Tuning a minibinder against a fungal HTH CENPB-type domain

The target is an HTH CENPB-type domain-containing protein from Didymella exigua CBS 183.55.

Target sequence: MAPINNALTAIEALDPGEKLVYQEIANQHGVDRSTLARRHKGVQAPQEAKDSNQQKLTQQQEEELVKYIEELTARHIPPTREMIANFASAVAQEPVSESWVTRFINKYSIHLIS

Starting binder: QKSIREILQEESRELFAIMRRFLREGDAEAARRGIEKAVPNPRSRRYALNYLKQLQKEMKRARQ

The two are predicted to dock like this:
């Protein structure tokens, strides 16, 4: 019905390994790229989900971040707290607090520069 | 077939993949371009670019 819904459906239909490019999908469906991106990003954070889920990252995202930090440490580049905060904020698409960083570090027993 | 939620999750995976590739290859321009293409949210993109700068600095320091 609405072209924006068709574009969102097309995003869901992308093959494994295929890159999501909002501009291409928006062009193909005659919708504005920023509108499509906003709708696609906003699907996950409607009003009803906000109060019951205080996590900045999903469990899968947290586990992936831990794995990445372990890779850094193995390369002798253990991250600073500020680096963790910036990367986690990029993943969460919103700023994380010092308290969040502390809880994350403690939860996974992450060893920073000692 | 991927749902919208799976696609949103894959955007963060793409960011991790870009940063892992940078660790392997050291190509900061490729990493920067990848972030700009894969991270449409401007706030998230800013945080990712700041992280890349910090990582470059730490990698240079670690090579001493």
């Amino acid at each position: 019905m609405a072209p924006i819904n068709n574009a969102l459906t097309a995003i869901e239909a992308l093959d494994p390994g295929e890159k999501l490019v909002y501009q291409e999908i928006a062009n193909q469906h005659g919708v504005d790229r920023s509108t499509l991106a906003r709708r696609h990003k906003g699907v996950q954070a409607p009003q009803e989900a906000k109060d019951s889920n205080q996590q900045k990252l999903t469990q899968q995202q947290e586990e992936e971040l831990v794995k990445y930090i372990e890779e850094l440490t193995a390369r002798h580049i253990p991250p600073t707290r500020e680096m963790i905060a910036n990367f986690a904020s990029a993943v969460a698409q919103e700023p994380v607090s010092e308290s969040w960083v502390t809880r994350f570090i403690n939860k996974y027993s992450i060893h920073l520069i000692s | 077939q991927k749902s919208i939620r799976e696609i949103l999750q894959e955007e963060s995976r793409e960011l991790f993949a870009i940063m892992r590739r940078f660790l392997r290859e050291g190509d900061a321009e490729a990493a920067r371009r990848g972030i700009e293409k894969a991270v449409p949210n401007p706030r998230s993109r800013r945080y990712a670019l700041n992280y890349l700068k910090q990582l470059q600095k730490e990698m240079k320091r670690a090579r001493q």

Every structure and outcome here is a computed prediction, with nothing measured in the lab.

The first variant puts Ser3Thr + Arg20Leu + Pro40Ser into the starting binder. Of these positions, only Arg20 steadily touches the target, forming salt bridges with its Glu64 and Glu71. The variant is predicted to bind about as well as the parent, the best design so far, which changes only when beaten. Leu20 still rests against target Tyr68 and Glu71, suggesting that the salt bridges are dispensable.

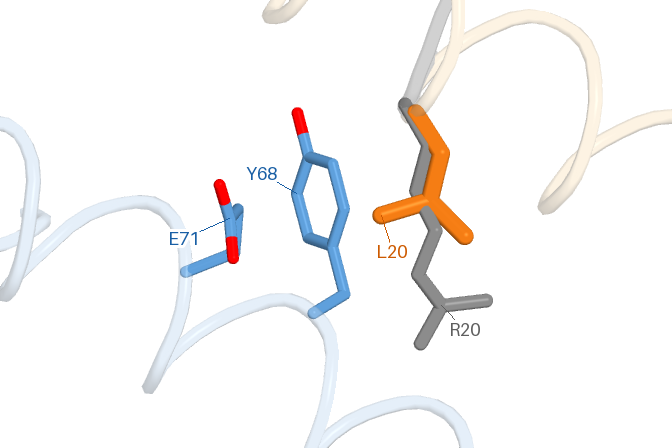
Arg20Leu, with the old side chain in gray, the new in orange, and target Tyr68 and Glu71 in blue. The close-ups each come from a single predicted structure, whose polar contacts are dashed; some don't hold up in repeat predictions, and the text doesn't count them.

In Ser3Arg + Ser12Thr + Leu15Lys + Pro40Arg, the contact residues replaced are Ser12, hydrogen-bonded to target Gln61, and Leu15, lying against target Phe87 and Ala90. With these applied, predicted binding weakens sharply. No reliable complex emerges, possibly because burying a charged lysine on a nonpolar patch is costly.

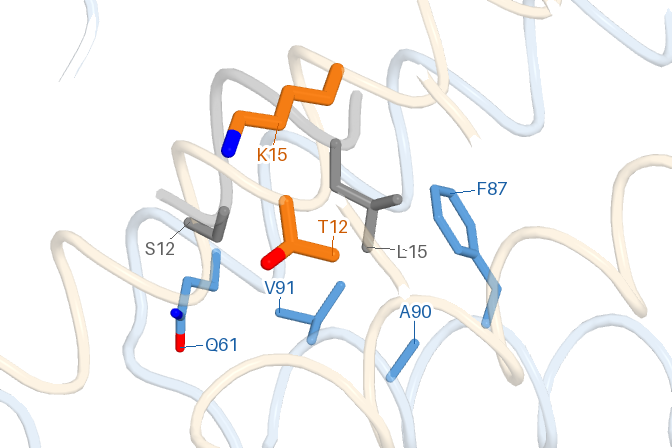
Leu15Lys and Ser12Thr, overlaid on the parent's pose near target Gln61, Phe87 and Ala90.

Next comes Leu8Phe + Gln9Arg + Tyr51His + Leu55Val. Gln9 and Tyr51 hydrogen-bond to target Thr58 and Tyr68 respectively, and Leu55 touches target Met83. This variant's computed binding is about on par with the parent's. Arg9 loses its bond, but His51 preserves tyrosine's contacts, Val55 adds target Leu72 and Ile77, and Phe8 reaches target Gln93. Another flat ring seems acceptable at position 51.

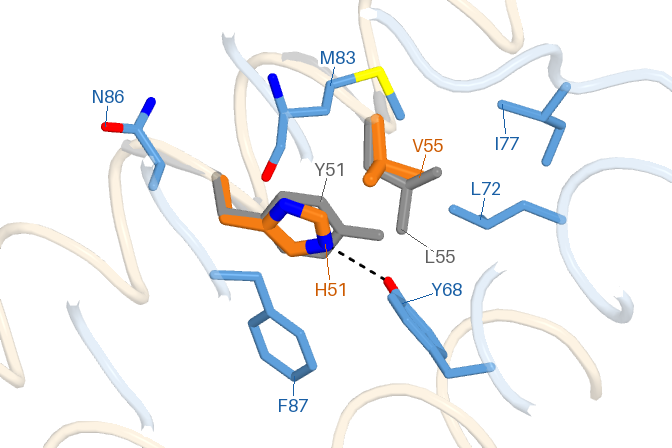
Tyr51His and Leu55Val among target Tyr68, Leu72, Ile77, Met83 and Phe87.

Arg5Tyr + Arg24Glu + Leu55Met + Glu58Asp changes two peripheral arginines along with Leu55 and Glu58, which both touch target Met83. In the model, the combination seems unfavorable to binding. Both replacements there keep that contact and Met55 adds target Leu72, so the contacts do not explain the decline.

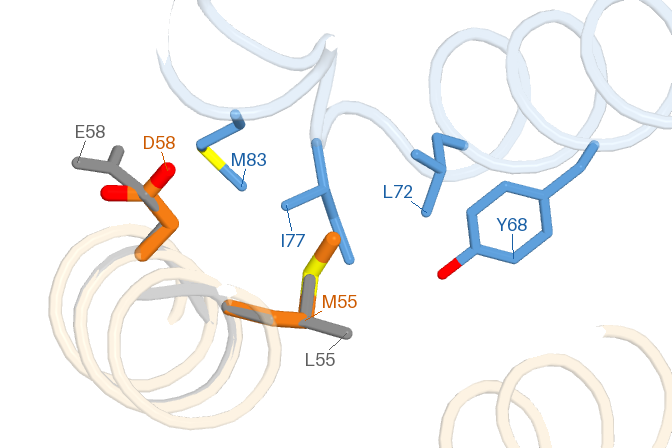
Leu55Met and Glu58Asp near target Leu72, Ile77 and Met83.

Phe16Leu + Ser44Gln + Tyr51Val replaces two rings that meet target Tyr68 and Phe87, plus a serine bonded to the backbone of target Ala90. The predicted verdict is a large loss. The binder cannot be placed with confidence, perhaps because the smaller aliphatic side chains leave gaps where the rings sat.

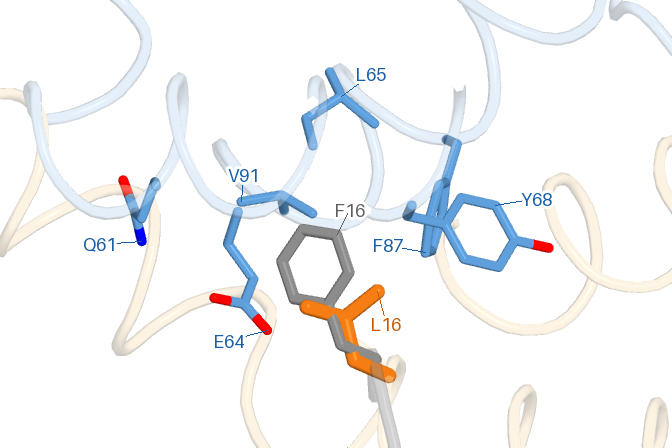
Phe16Leu, overlaid on the parent's pose among target Leu65, Tyr68, Phe87 and Val91.

In Glu14Asp + Phe16Tyr, the original Glu14 has no steady target contact, while Phe16 nestles among target Glu64, Leu65, Tyr68, Phe87 and Val91. Per the model, binding moves steeply downward. There is no trustworthy complex to inspect, but this mostly nonpolar pocket may have neither room nor a partner for tyrosine's hydroxyl.

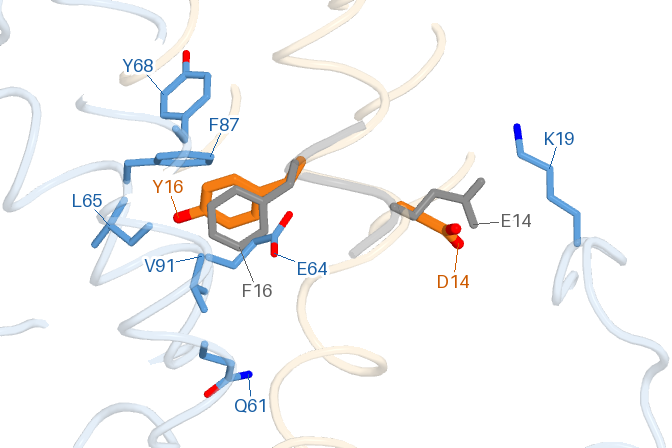
Phe16Tyr and Glu14Asp, overlaid on the parent's pose with target Glu64, Leu65, Phe87 and Val91.

Gln1Ala + Arg43Trp alters the binder's free N-terminus and a third-helix arginine that leans on target Pro95. The variant is expected to bind far less tightly than the parent. It finds no convincing placement. Tryptophan may be too bulky beside this target loop, though no contacts are available to confirm that.

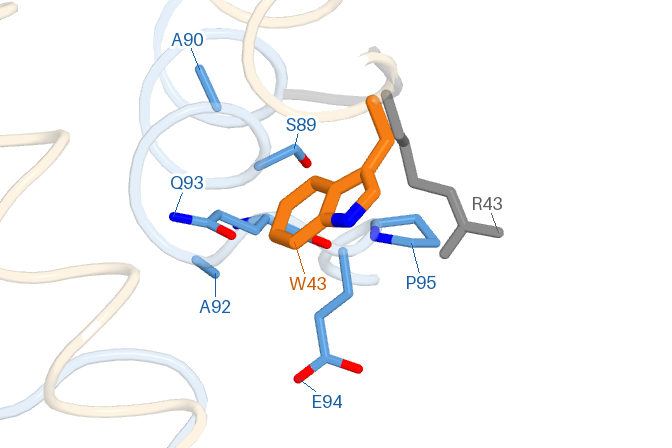
Arg43Trp, overlaid on the parent's pose beside target Gln93, Glu94 and Pro95.

Lys2Leu + Arg5Ala + Leu15Met + Leu55Trp involves two contact residues, Leu15 on target Phe87 and Ala90, and Leu55 on target Met83. When these mutations go in, modelled binding weakens greatly. Yet Met15 adds target Val91, and Trp55 adds target Leu72, Ile77 and Pro79. More contact need not mean a better fit, and the large indole may crowd the site.

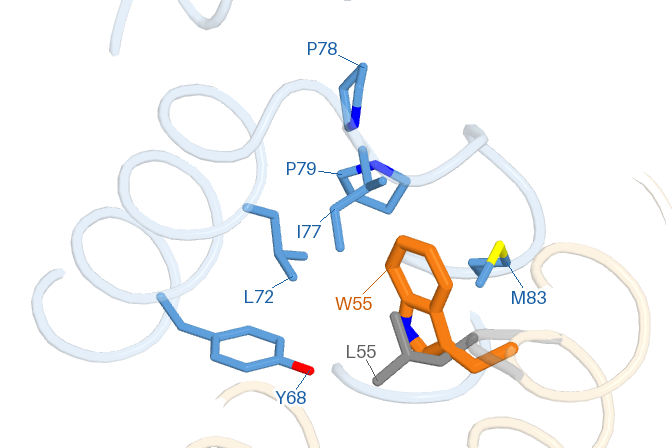
Leu55Trp against target Leu72, Ile77, Pro79 and Met83.

Leu8Arg + Tyr51Phe replaces a leucine with no steady target contact and removes the hydroxyl that bonds to target Tyr68. Here, predicted binding is stronger than the parent's, and both mutations carry forward. Arg8 hydrogen-bonds to the backbone of target Ala92, and Phe51 keeps the ring's packing. Target Tyr68 now bonds to the backbone of binder Met19, which may make the hydroxyl unnecessary, while binder Arg20 lets go of target Glu71. Either mutation could be responsible.

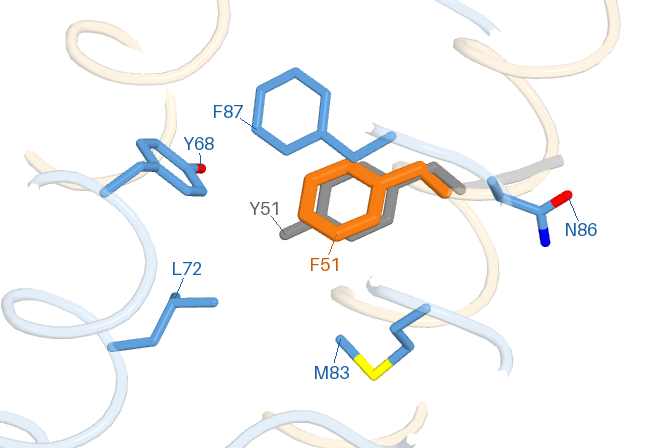
Tyr51Phe among target Tyr68, Met83 and Phe87.

Glu11Leu + Asn50His + Gln54Phe changes three polar residues. Glu11 hydrogen-bonds to target Gln93, Gln54 bonds to target Glu82 and Asn86, and Asn50 grazes that same asparagine. In the new parent, the set seems highly unfavorable to predicted binding. Those hydrogen bonds vanish, and binder Leu55 and Glu58 leave target Met83. The polar contacts probably help hold the helices in position.

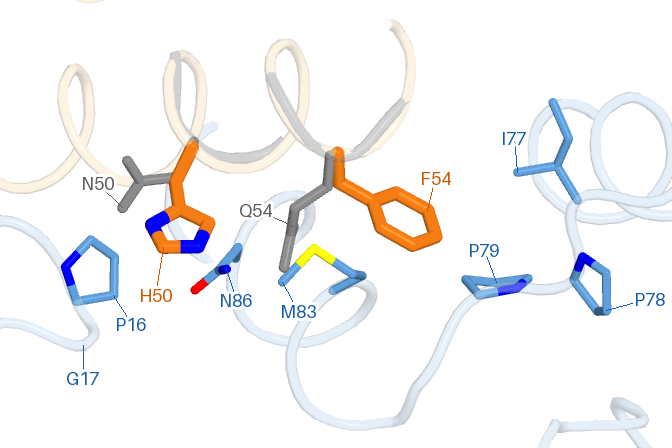
Gln54Phe and Asn50His with target Pro16, Met83 and Asn86.

Ala48His + Phe51Leu swaps an alanine that skims target Ala90 and the ring seated on target Tyr68, Met83 and Phe87. The computed verdict is a heavy loss. Leu51 touches target Asn86 and Phe87 but misses Tyr68 and Met83, while His48 presses on target Ala90 and binder Ser44 loses its bond there. Both the missing ring and the added bulk may hurt.

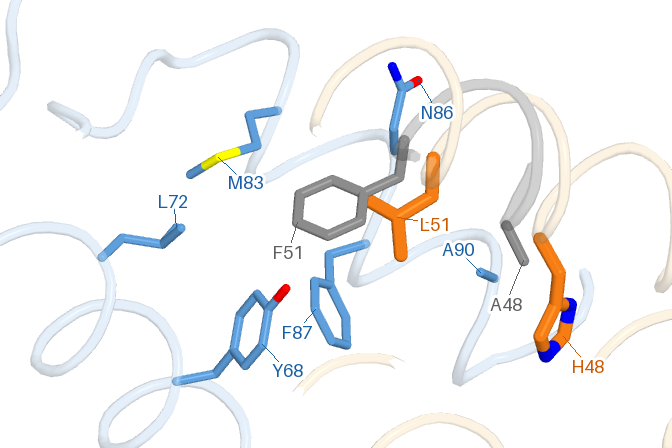
Phe51Leu and Ala48His with target Tyr68, Met83, Phe87 and Ala90.

In Ser12Ala + Arg43Gln + Tyr47His, the outgoing serine bonds to target Gln61, the arginine touches target Pro95, and the tyrosine spans target Asn86, Ser89, Ala90 and Pro95. Per the model, binding moves upward, making this the parent. Gln43 keeps the proline contact and His47 gains a hydrogen bond to target Asn86. That bond may help offset those lost at binder positions 12 and 44, though no mutation is isolated.

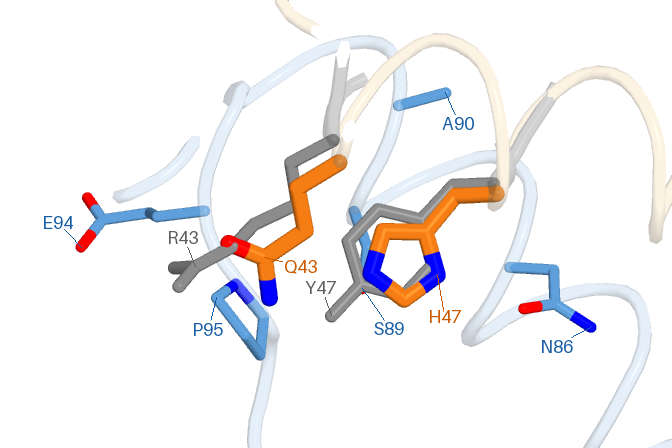
Tyr47His and Arg43Gln along target Asn86, Ser89, Ala90 and Pro95.

Phe16Ile + Leu23Tyr + Ser44Ala changes the pocket phenylalanine, a leucine against target Tyr68, Glu71, Leu72 and Arg75, and a serine beside target Gln93. The variant is predicted to bind much less tightly than the parent. Tyr23 hydrogen-bonds to target Arg75 and the Glu71 backbone but leaves Tyr68, and Ile16 misses target Leu65 and Val91. Binder Arg20 also nears the like-charged target Lys67. Poorer packing plausibly outweighs the new bonds.

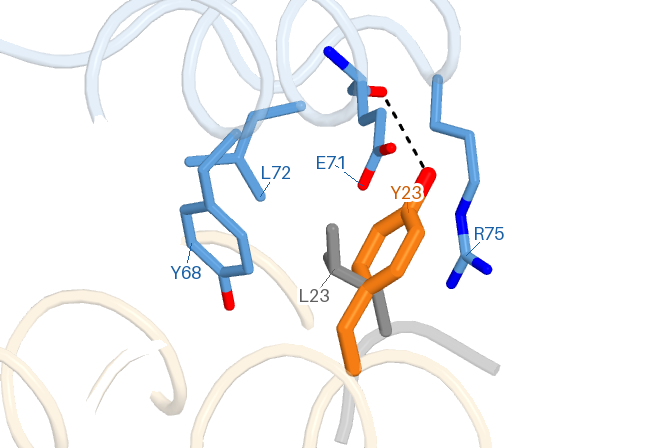
Leu23Tyr beside target Tyr68, Glu71, Leu72 and Arg75.

Next is Arg8Gln + Val39Phe + Ser44Ala + Glu58Ala. In this parent, Arg8 and Ser44 touch target Gln93, Glu58 touches target Met83, and the loop residue Val39 has no steady partner. With these applied, predicted binding strengthens, and the variant becomes the parent. Phe39 joins Gln8 and Ala44 around target Gln93, binder Ala12 settles on target Val91, and Ala58 gives up target Met83. Closer packing around the target's loop may explain the gain.

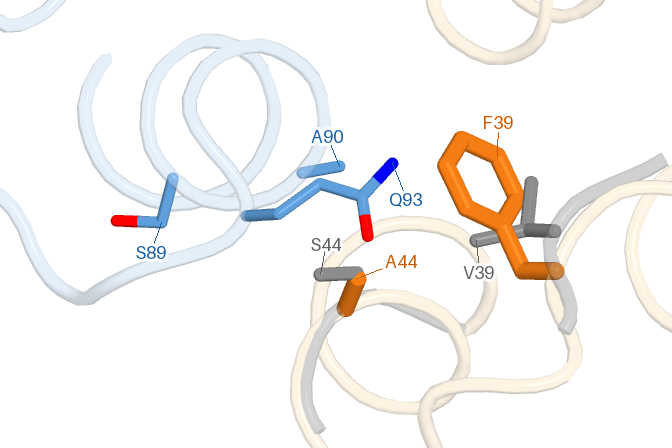
Ser44Ala and Val39Phe near target Ser89, Ala90 and Gln93.

Phe16His + Ala44Phe replaces the ring in the target's pocket and the alanine next to target Gln93. This variant's computed binding is far weaker than the parent's. His16 misses target Leu65 and Val91, and although Phe44 keeps its contact, binder Phe39 and Gln43 lose theirs. Histidine may be too small and polar for the pocket, and Phe44 may displace its neighbors.

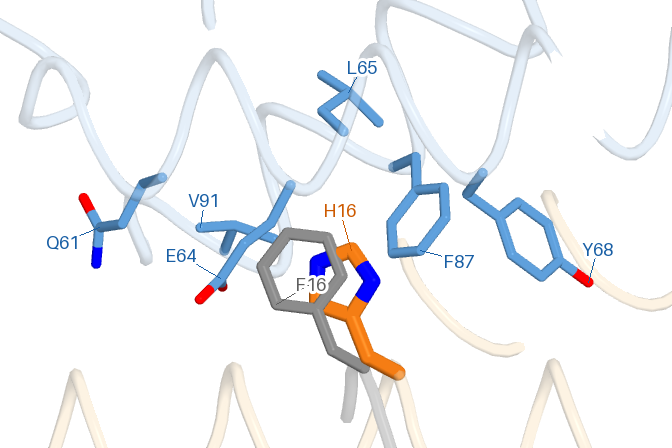
Phe16His among target Glu64, Leu65, Phe87 and Val91.

Met19Phe + His47Ser changes a methionine lying on target Tyr68 and Phe87 and the histidine bonded to target Asn86. In the model, the pair seems strongly unfavorable to binding. Phe19 keeps methionine's partners, but Ser47 lacks the hydrogen bond, and binder Ala12 and Leu55 slip off target Val91 and Met83 respectively. The lost bond, a shift forced by the rigid ring, or both could be the cause.

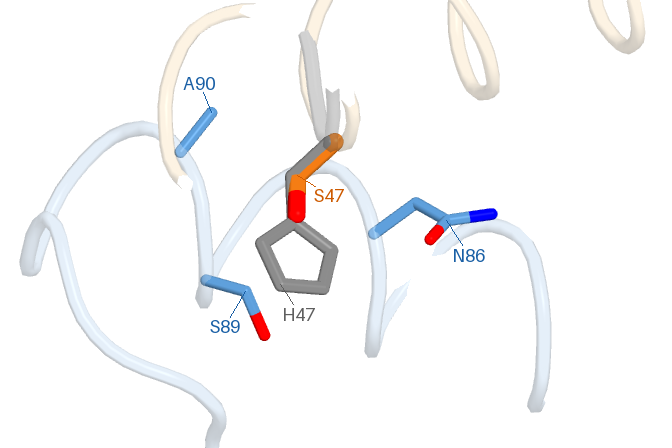
His47Ser beside target Asn86, Ser89 and Ala90.

The best design carries Leu8Gln + Ser12Ala + Val39Phe + Arg43Gln + Ser44Ala + Tyr47His + Tyr51Phe + Glu58Ala. It has a confidently modelled interface and is predicted to bind far better than the start.

Final binder: QKSIREIQQEEARELFAIMRRFLREGDAEAARRGIEKAFPNPQARRHALNFLKQLQKAMKRARQ

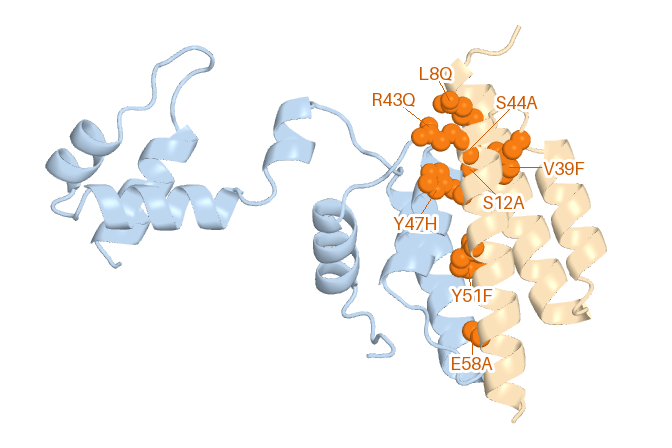
The final complex, with the target in pale blue, the binder in pale orange and side chains that differ from the start as orange spheres.

The predictions favor a nonpolar core over target Tyr68, Met83 and Phe87, built from Leu15, Phe16, Met19 and Leu23 on the binder's first helix and Phe51 and Leu55 on its third. Every variant replacing Phe16 fares far worse, though each carries other mutations too. Position 51 appears to need a flat ring, and position 55 a modest aliphatic side chain.

Around that core, they favor hydrogen bonds from binder His47 and Gln54 to target Asn86 and from binder Glu11 to target Gln93. The best combination also has small residues at binder positions 12 and 44, a slender one at 43, and Phe39 against the target's loop. They argue against charge at position 15, large rings at 43, 44, 48 or 55, and trading the polar residues at 11 and 54 for nonpolar ones.